Biochemist: The starting design is a 70-residue minibinder against a polyketide cyclase/dehydrase from Prymnesiophyceae.

Starting design: FLDEVDVSDSFAREYAELFAAKSEELRRMIESGDYSEEELERVRGEVEDGAIVLAVFAAALVRKERRRRQ

Target: MGVHVRTDDVRATPARIWSACFTDMKWETWDPDVVELANVQGGLVDGGSFDFIMKEGPVKRVPCKLSNVNEAESLTFSGRAMGGLLTFKGTVELKPKEGTSTTITYTFELGGCVGGLAGNSKAVVGGVEQGLANMKSLSEA

Co-folded model of the target and the binder:
Amino acid sequence: MGVHVRTDDVRATPARIWSACFTDMKWETWDPDVVELANVQGGLVDGGSFDFIMKEGPVKRVPCKLSNVNEAESLTFSGRAMGGLLTFKGTVELKPKEGTSTTITYTFELGGCVGGLAGNSKAVVGGVEQGLANMKSLSEA
Amino acid sequence: FLDEVDVSDSFAREYAELFAAKSEELRRMIESGDYSEEELERVRGEVEDGAIVLAVFAAALVRKERRRRQ
Repeated sequence: MGVHVRTDDVRATPARIWSACFTDMKWETWDPDVVELANVQGGLVDGGSFDFIMKEGPVKRVPCKLSNVNEAESLTFSGRAMGGLLTFKGTVELKPKEGTSTTITYTFELGGCVGGLAGNSKAVVGGVEQGLANMKSLSEA
Repeated sequence: FLDEVDVSDSFAREYAELFAAKSEELRRMIESGDYSEEELERVRGEVEDGAIVLAVFAAALVRKERRRRQ
């Protein structure tokens, strides 16, 4: 089990990244593991919730809650499934840099009993890396 | 919670391979005696958790196959 952290510099302001990747609740535009969000309640706010509809994995529909949502600065998403046998937590943090650049830090952990063996798999690591790359591409477009 | 489990044959097989590798690691630790108590507890826990997950995957796959035939 492990926490995966990836950081990259993006040629876009925090506000641009926020609007491009997160505001419209179209998570699938950057997250390679997600088909779409369902049952969106509250929107992009603390305590907002939705279900991830997943492309692959042991659970197709995973409930998720948002926390630490600070516009153009940060968000946390987390949840559990399979009665707690599968858990996850991720964060996105945006730190402005000189000019119109921003440093994105994307953190993710797959936990629970499932995460004990699968949490450091190539699929998890690849998803984190591709997700960050997609957020960058989407924001710089 | 079995109704929410929709594991594919390929995912279950990959997970089983991870379990087999961890189980072999545990076996080698015990046979060699070369481990700390903390290390043993960690690896044993991973094997135990993996077994539980595999049982859940197996049950879900059997349940899916029964529904398909009906």

How does the binder sit?

Structural biologist: Its opening loop lies along target Pro58 and the stretch from Ala81 to Leu85. Its first helix sets Phe11 against target Gly57 and Pro58, hydrogen-bonds through Tyr15 to the backbone of target Cys113, and covers target Leu117. The second helix brings Val53 to target Cys113 and Val114, and Phe57 to target Pro58 and Met82. All structures and shifts in binding here come from a computer model's assessment of predicted interfaces, not from measurement.

Biochemist: What does Phe11Leu/Glu46Lys do to the binder?

Structural biologist: Phe11 rests on target Gly57 and Pro58, while Glu46 grazes target Gly116 and Leu117. Predicted affinity increases, making this the running best. Leu11 keeps the same partners, and Lys46 settles against target Gly116. Lysine's longer chain may reach that helix better, though neither change is tested alone.

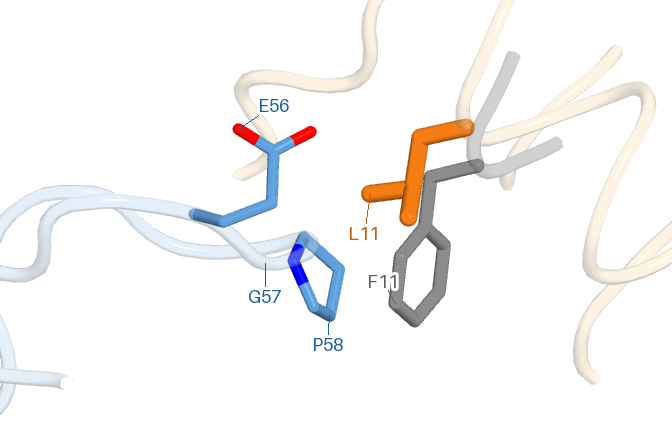
Phe11Leu beside target Gly57 and Pro58, with the old side chain gray, the new one orange and target residues blue. The close-ups each come from a single predicted structure, whose polar contacts are dashed; a bond that most other predictions lack is treated as absent in the text.

Biochemist: And Phe1Gln on top of that?

Structural biologist: Phe1 lies against target Met82 and Leu85. The modelled interaction gets stronger, so the change is carried forward. Gln1 finds no lasting partner here, but binder Val5 and Val7 now meet target Pro58. Removing the bulky ring may let the loop settle better.

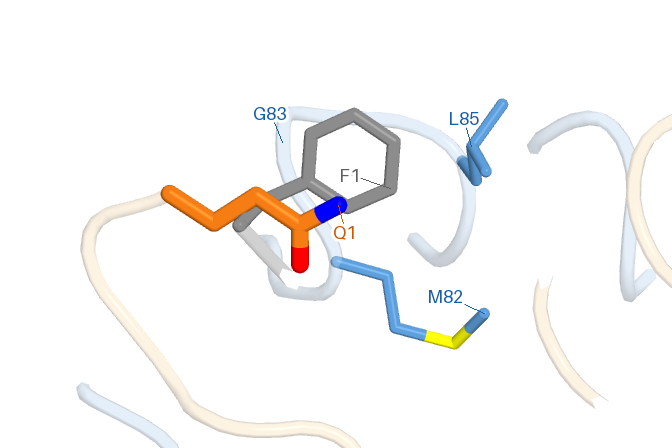
Phe1Gln near target Met82, Gly83 and Leu85.

Biochemist: What about Phe57Leu?

Structural biologist: Binder Phe57 bridges target Pro58 and Met82. Computed binding goes down relative to the running best. Leucine only brushes the proline and misses the methionine, so it is probably too small to span this nonpolar patch.

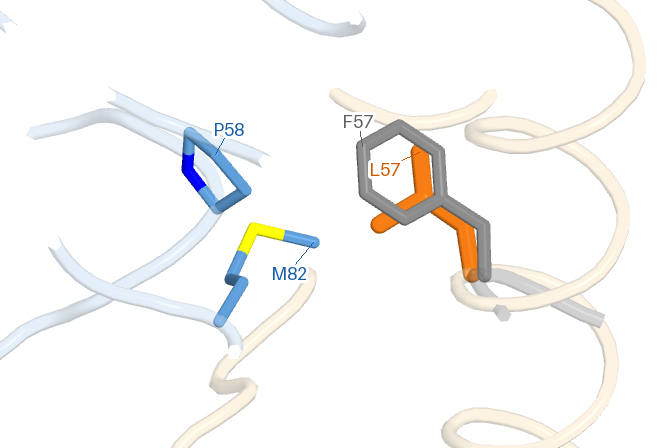
Phe57Leu with target Pro58 and Met82.

Biochemist: How does Gln1Asn/Leu18Ile/Asp49Glu fare?

Structural biologist: Gln1 has no stable contact, Leu18 touches target Leu117 and Ala118, and Asp49 meets target Cys113. Predicted binding is weaker. Asn1 skims target Met82 and Gly83, Glu49 keeps its partner, and Ile18 loses target Ala118. Branching near the backbone may fit poorly at 18, but the three effects can't be separated.

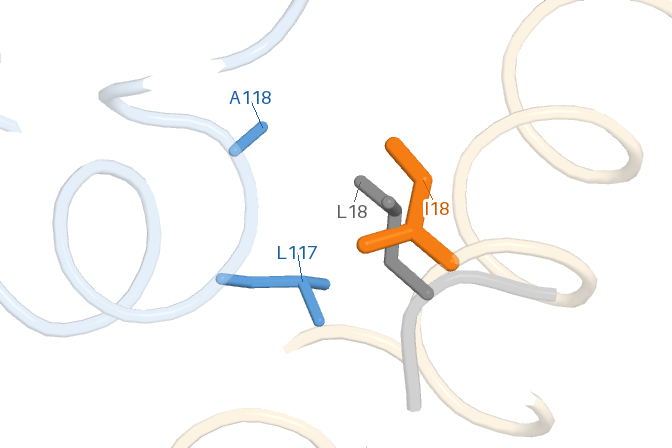
Leu18Ile beside target Leu117 and Ala118.

Biochemist: What happens with Lys46Phe?

Structural biologist: In the running best, Lys46 only grazes target Met1, Gly116 and Leu117. Predicted affinity decreases. The ring rests on target Gly116 and Leu117, but binder Phe19 and Lys22 lose that leucine, so it may simply displace existing contacts.

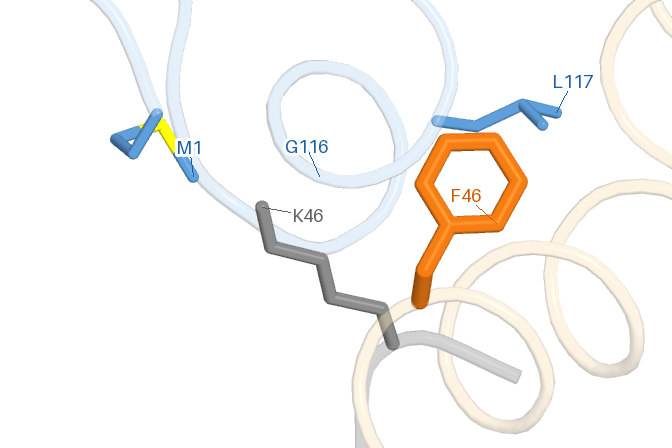
Lys46Phe near target Met1, Gly116 and Leu117.

Biochemist: And Asp49Gln?

Structural biologist: Asp49 sits against target Cys113. Computed binding is essentially unchanged, and the running best keeps aspartate. Glutamine touches the same cysteine, suggesting that this contact doesn't need a negative charge.

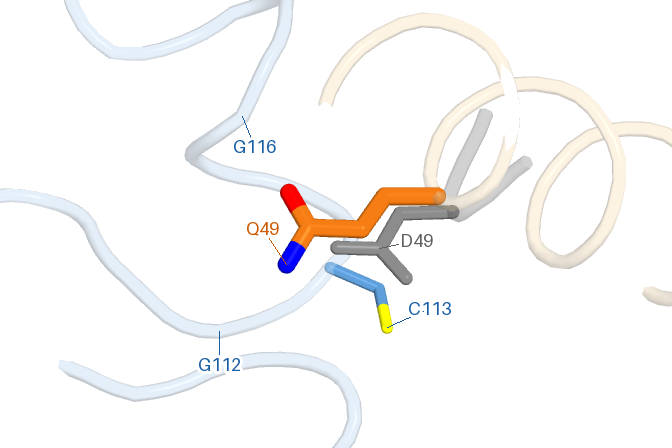
Asp49Gln with target Gly112, Cys113 and Gly116.

Biochemist: What does Val53Trp do?

Structural biologist: Val53 nestles against target Cys113 and Val114. The modelled interaction gets much weaker, and the binder can't be placed reliably. Tryptophan's double ring is probably too large for a space that suits valine.

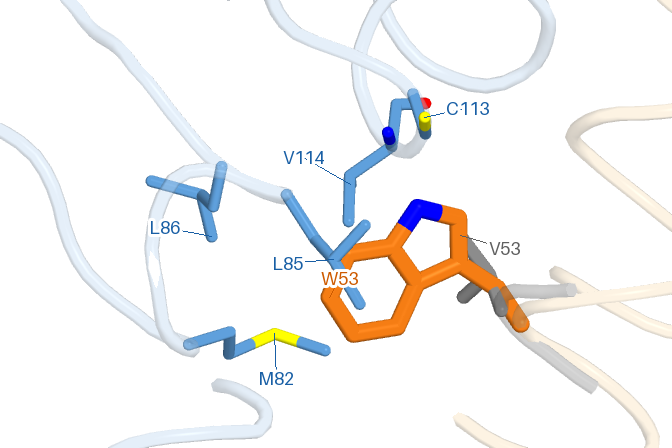
Val53Trp laid onto the earlier design's pose, near target Leu85, Cys113 and Val114.

Biochemist: How about Asp3Thr/Leu11Gln/Phe57Arg?

Structural biologist: Asp3 touches target Ala81, Leu11 target Gly57 and Pro58, and Phe57 target Pro58 and Met82. Predicted affinity decreases sharply, leaving no trustworthy arrangement to inspect. Putting polar and charged groups where two hydrophobic side chains flank the proline is a plausible cause, though Thr3 may contribute.

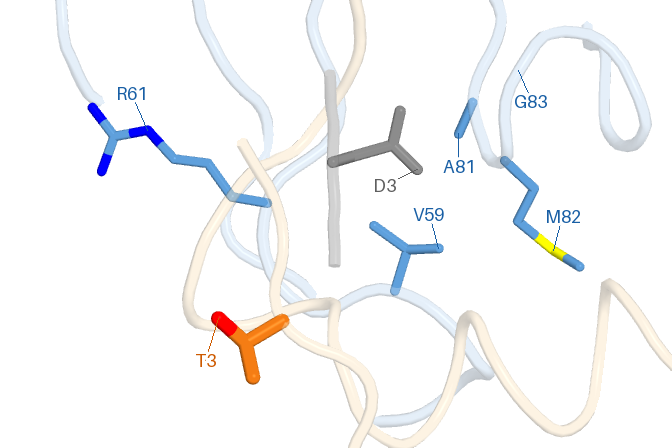
Asp3Thr laid onto the earlier design's pose, near target Val59, Ala81 and Met82.

Biochemist: What comes of Glu4Asp/Leu11Phe/Leu18Met?

Structural biologist: Glu4 skims target Pro58 and Val59, Leu11 covers target Gly57 and Pro58, and Leu18 meets target Leu117 and Ala118. Computed binding goes up, and this design becomes the running best. Asp4 lies against target Val59 and hydrogen-bonds to the backbone of target Met82, while Phe11 and Met18 keep their predecessors' partners. The shorter acid may anchor the loop, but no single change can take the credit.

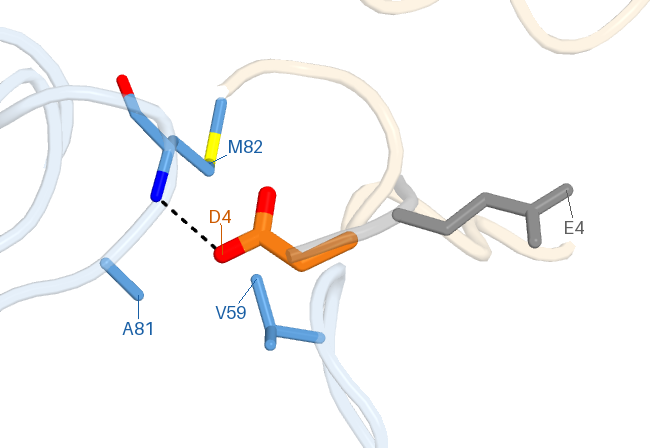
Glu4Asp with target Val59, Ala81 and Met82.

Biochemist: And Tyr15Met from there?

Structural biologist: Tyr15 hydrogen-bonds to the backbone of target Cys113 and leans on target Val114, Leu117 and Ala118. Predicted binding is far weaker. Methionine retains only the last two, and binder Asp4 loses its hold as well. Tyrosine probably suits this site by combining a broad ring with a hydrogen-bonding hydroxyl.

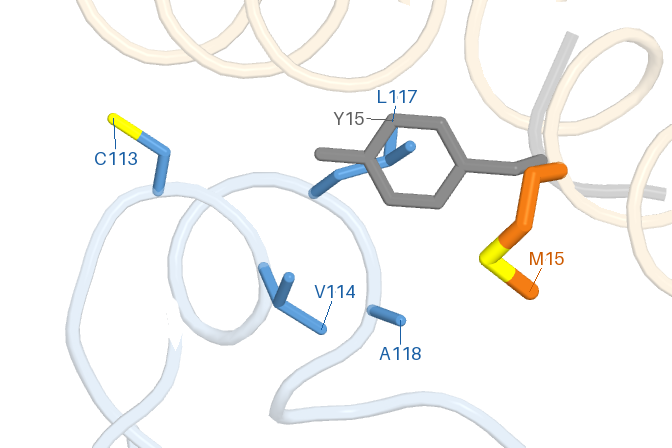
Tyr15Met among target Cys113, Val114, Leu117 and Ala118.

Biochemist: What about Gln1Met/Asp6Glu/Glu37Arg?

Structural biologist: In the running best, Gln1 has a backbone hydrogen bond to target Gly83. Asp6 has one to target Pro58 and also touches target Lys60, while Glu37 has no steady partner. The modelled interaction gets weaker. Met1 loses its hydrogen bond, Glu6 loses the lysine, and the bonds from binder Asp4 and Tyr15 disappear. Together the changes seem to loosen the fit.

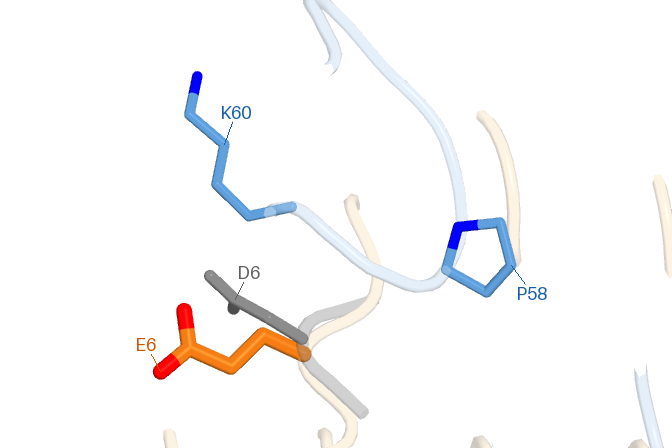
Asp6Glu beside target Pro58 and Lys60.

Biochemist: How does Leu2Glu/Glu31Ala/Lys46Glu compare?

Structural biologist: Leu2 rests on target Met82 and Lys46 on target Gly116, while Glu31 makes no lasting contact. Computed binding goes down. Glu2 leaves the methionine, Ala31 stays unengaged, and Glu46 merely grazes target Gly116 and Leu117. Acids may be poor partners for these uncharged surfaces.

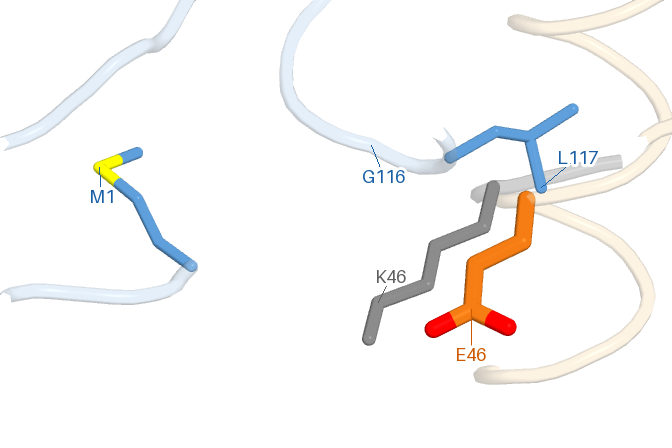
Lys46Glu near target Met1, Gly116 and Leu117.

Biochemist: And Asp6Thr/Phe19Leu/Lys22Phe?

Structural biologist: Asp6 engages target Pro58 and Lys60, and both Phe19 and Lys22 touch target Leu117. There is a large decrease in predicted affinity. Leu19 and Phe22 still reach that leucine. Thr6 keeps its backbone bond but loses target Lys60, and binder Asp4 comes unanchored. Removing an acid near the lysine may matter, but the contacts don't fully explain so large a drop.

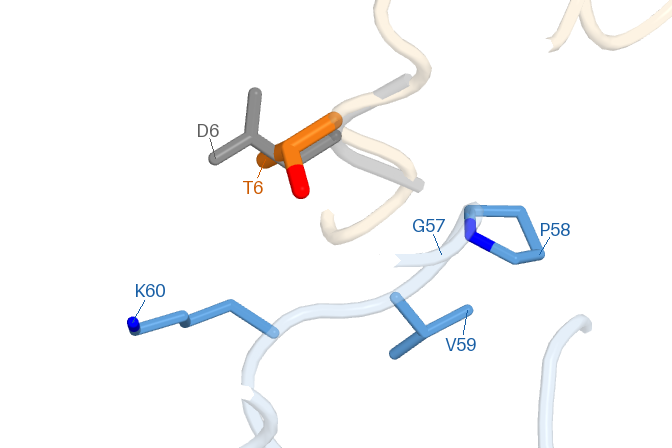
Asp6Thr with target Pro58, Val59 and Lys60.

Biochemist: What does Phe11Glu do?

Structural biologist: Phe11 covers target Gly57 and Pro58. Predicted binding is much weaker, with no dependable placement of the binder. Since leucine and phenylalanine both fit here, the site likely needs a nonpolar side chain and offers nothing to offset burying a charge.

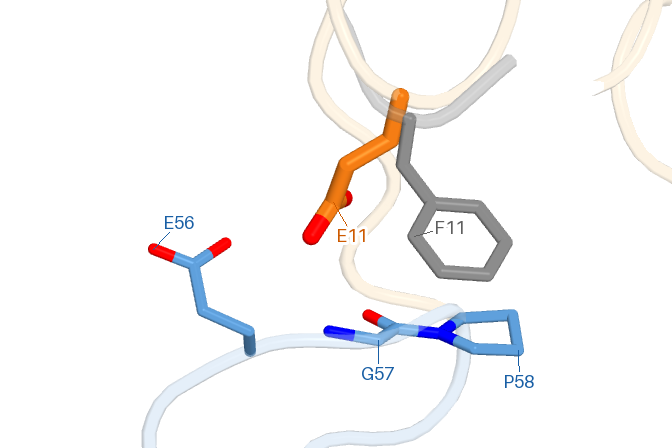
Phe11Glu laid onto the earlier design's pose, beside target Glu56, Gly57 and Pro58.

Biochemist: How about Ile52Gln/Val53Ile/Phe57Leu?

Structural biologist: Ile52 brushes target Leu85, Val53 meets target Cys113 and Val114, and Phe57 spans target Pro58 and Met82. This combination makes the modelled interaction weaker. Gln52 remains marginal and Ile53 adds target Leu85, but Leu57 hardly reaches the target and binder Tyr15 loses its hydrogen bond. Phe57Leu also lowers predicted affinity alone, making it a likely contributor.

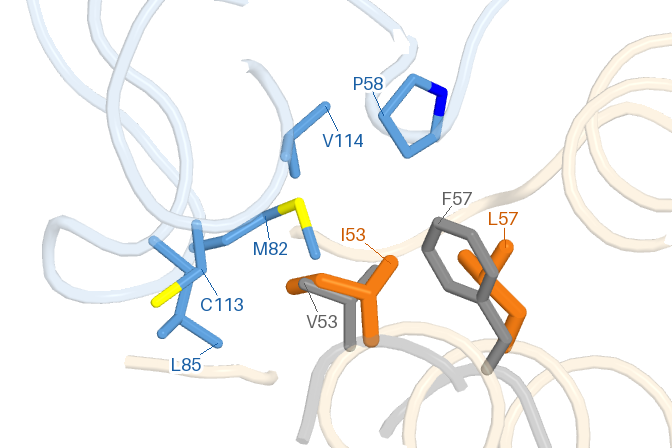
Val53Ile/Phe57Leu among target Pro58, Met82, Leu85, Cys113 and Val114.

Biochemist: What happens with Gln1Arg/Asp4Tyr/Phe11Glu?

Structural biologist: Gln1 and Asp4 hydrogen-bond to the target backbone at Gly83 and Met82, and Phe11 lies on target Gly57 and Pro58. Computed binding goes down steeply, and no reliable complex emerges. Phe11Glu does that by itself, so this says little about the other changes.

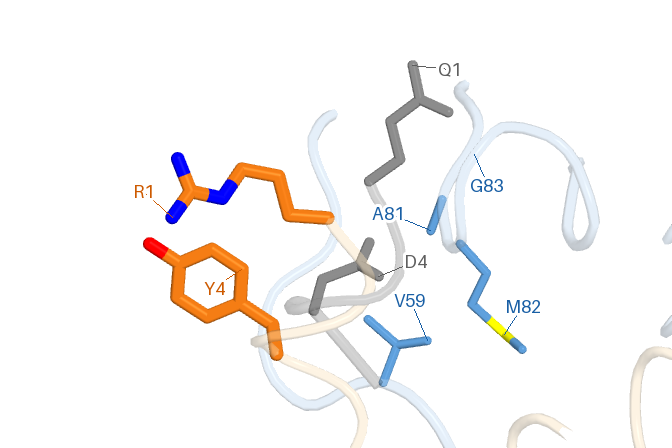
Gln1Arg/Asp4Tyr near target Val59, Ala81, Met82 and Gly83.

Biochemist: And Leu2Lys?

Structural biologist: Leu2 touches target Met82. With lysine, predicted affinity decreases. The side chain shifts to target Leu85, and binder Tyr15 loses its hydrogen bond. Neither charged replacement at position 2 keeps the methionine contact, suggesting a preference for a hydrophobic residue.

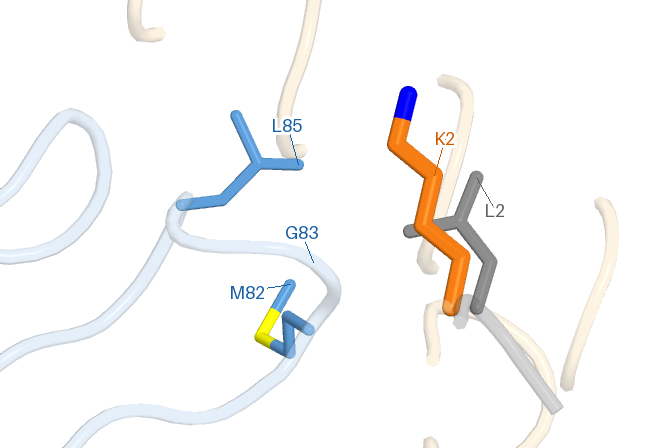
Leu2Lys beside target Met82, Gly83 and Leu85.

Biochemist: How does Tyr15Ile/Met18Ile/Lys22Leu fare?

Structural biologist: All three original residues touch target Leu117, and Tyr15 also bonds to target Cys113. The modelled interaction gets far weaker. Ile15 keeps only the leucine, Ile18 retains target Leu117 and Ala118, and Leu22 makes just glancing contact. Losing tyrosine is probably the main cost, given the Tyr15Met result.

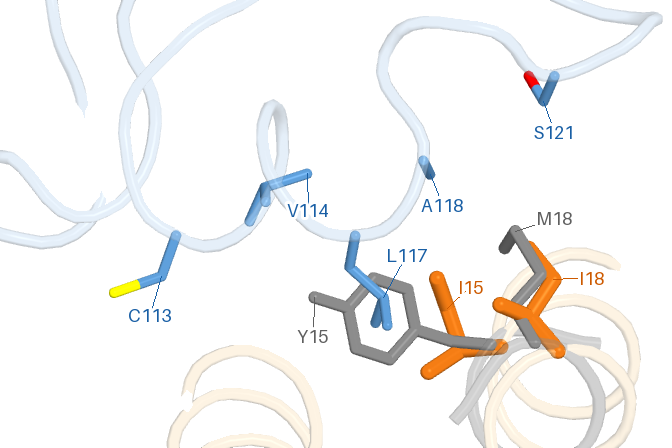
Tyr15Ile/Met18Ile with target Cys113, Val114, Leu117 and Ala118.

Biochemist: What about Asp49Glu/Gly50Ala?

Structural biologist: Asp49 meets target Cys113, and Gly50 just skims target Leu117. Predicted binding is much weaker. Glu49 keeps the cysteine and Ala50 presses on the leucine, but binder Phe19 loses that leucine and Tyr15 its hydrogen bond. Extra bulk on the binder's second helix may push its first out of position, though either change could be responsible.

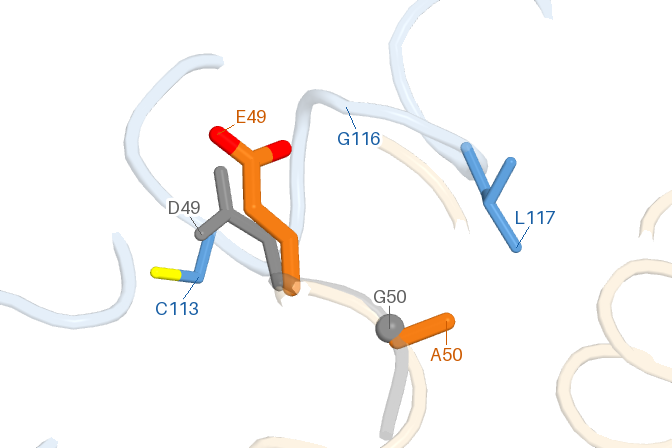
Asp49Glu/Gly50Ala near target Cys113, Gly116 and Leu117.

Biochemist: Which design is best overall?

Structural biologist: The one carrying Phe1Gln/Glu4Asp/Leu18Met/Glu46Lys, with position 11 back at phenylalanine. Its predicted binding is far stronger than the starting design's, and its interface is modelled with confidence.

Its sequence: QLDDVDVSDSFAREYAEMFAAKSEELRRMIESGDYSEEELERVRGKVEDGAIVLAVFAAALVRKERRRRQ

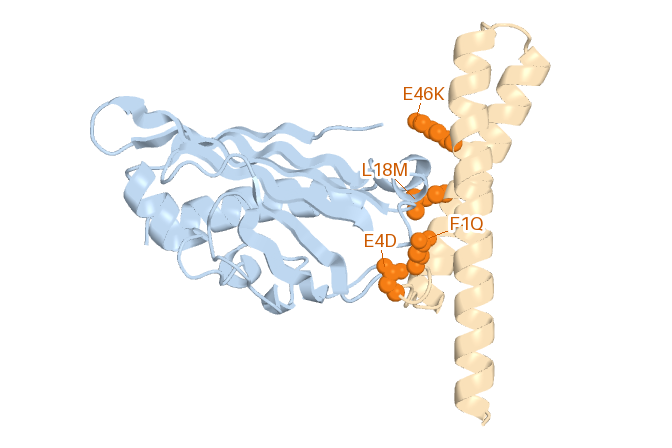
The whole final complex, with the target pale blue, the binder pale orange and side chains that differ from the start as orange spheres.

Biochemist: So what does this target want from a binder?

Structural biologist: The predictions favor nonpolar cover on two patches, secured by hydrogen bonds to the target backbone. Around target Pro58 and Met82, that means phenylalanine at binder position 57, phenylalanine or leucine at 11, and leucine at 2. The best design's loop adds glutamine at 1 and short acids at 4 and 6, although those acids are never varied alone.

At the target helix around Cys113 and Leu117, they favor binder Tyr15, whose hydrogen bond is missing from many designs with weaker predicted binding, and a compact hydrophobic residue at 53. Binder Met18, Phe19, Lys22 and Lys46 complete that surface, and position 49 accepts aspartate or glutamine.

They argue against charge at 2 or 11, a smaller side chain at 57, replacing Tyr15, large rings at 46 or 53, and enlarging 49 and 50 together.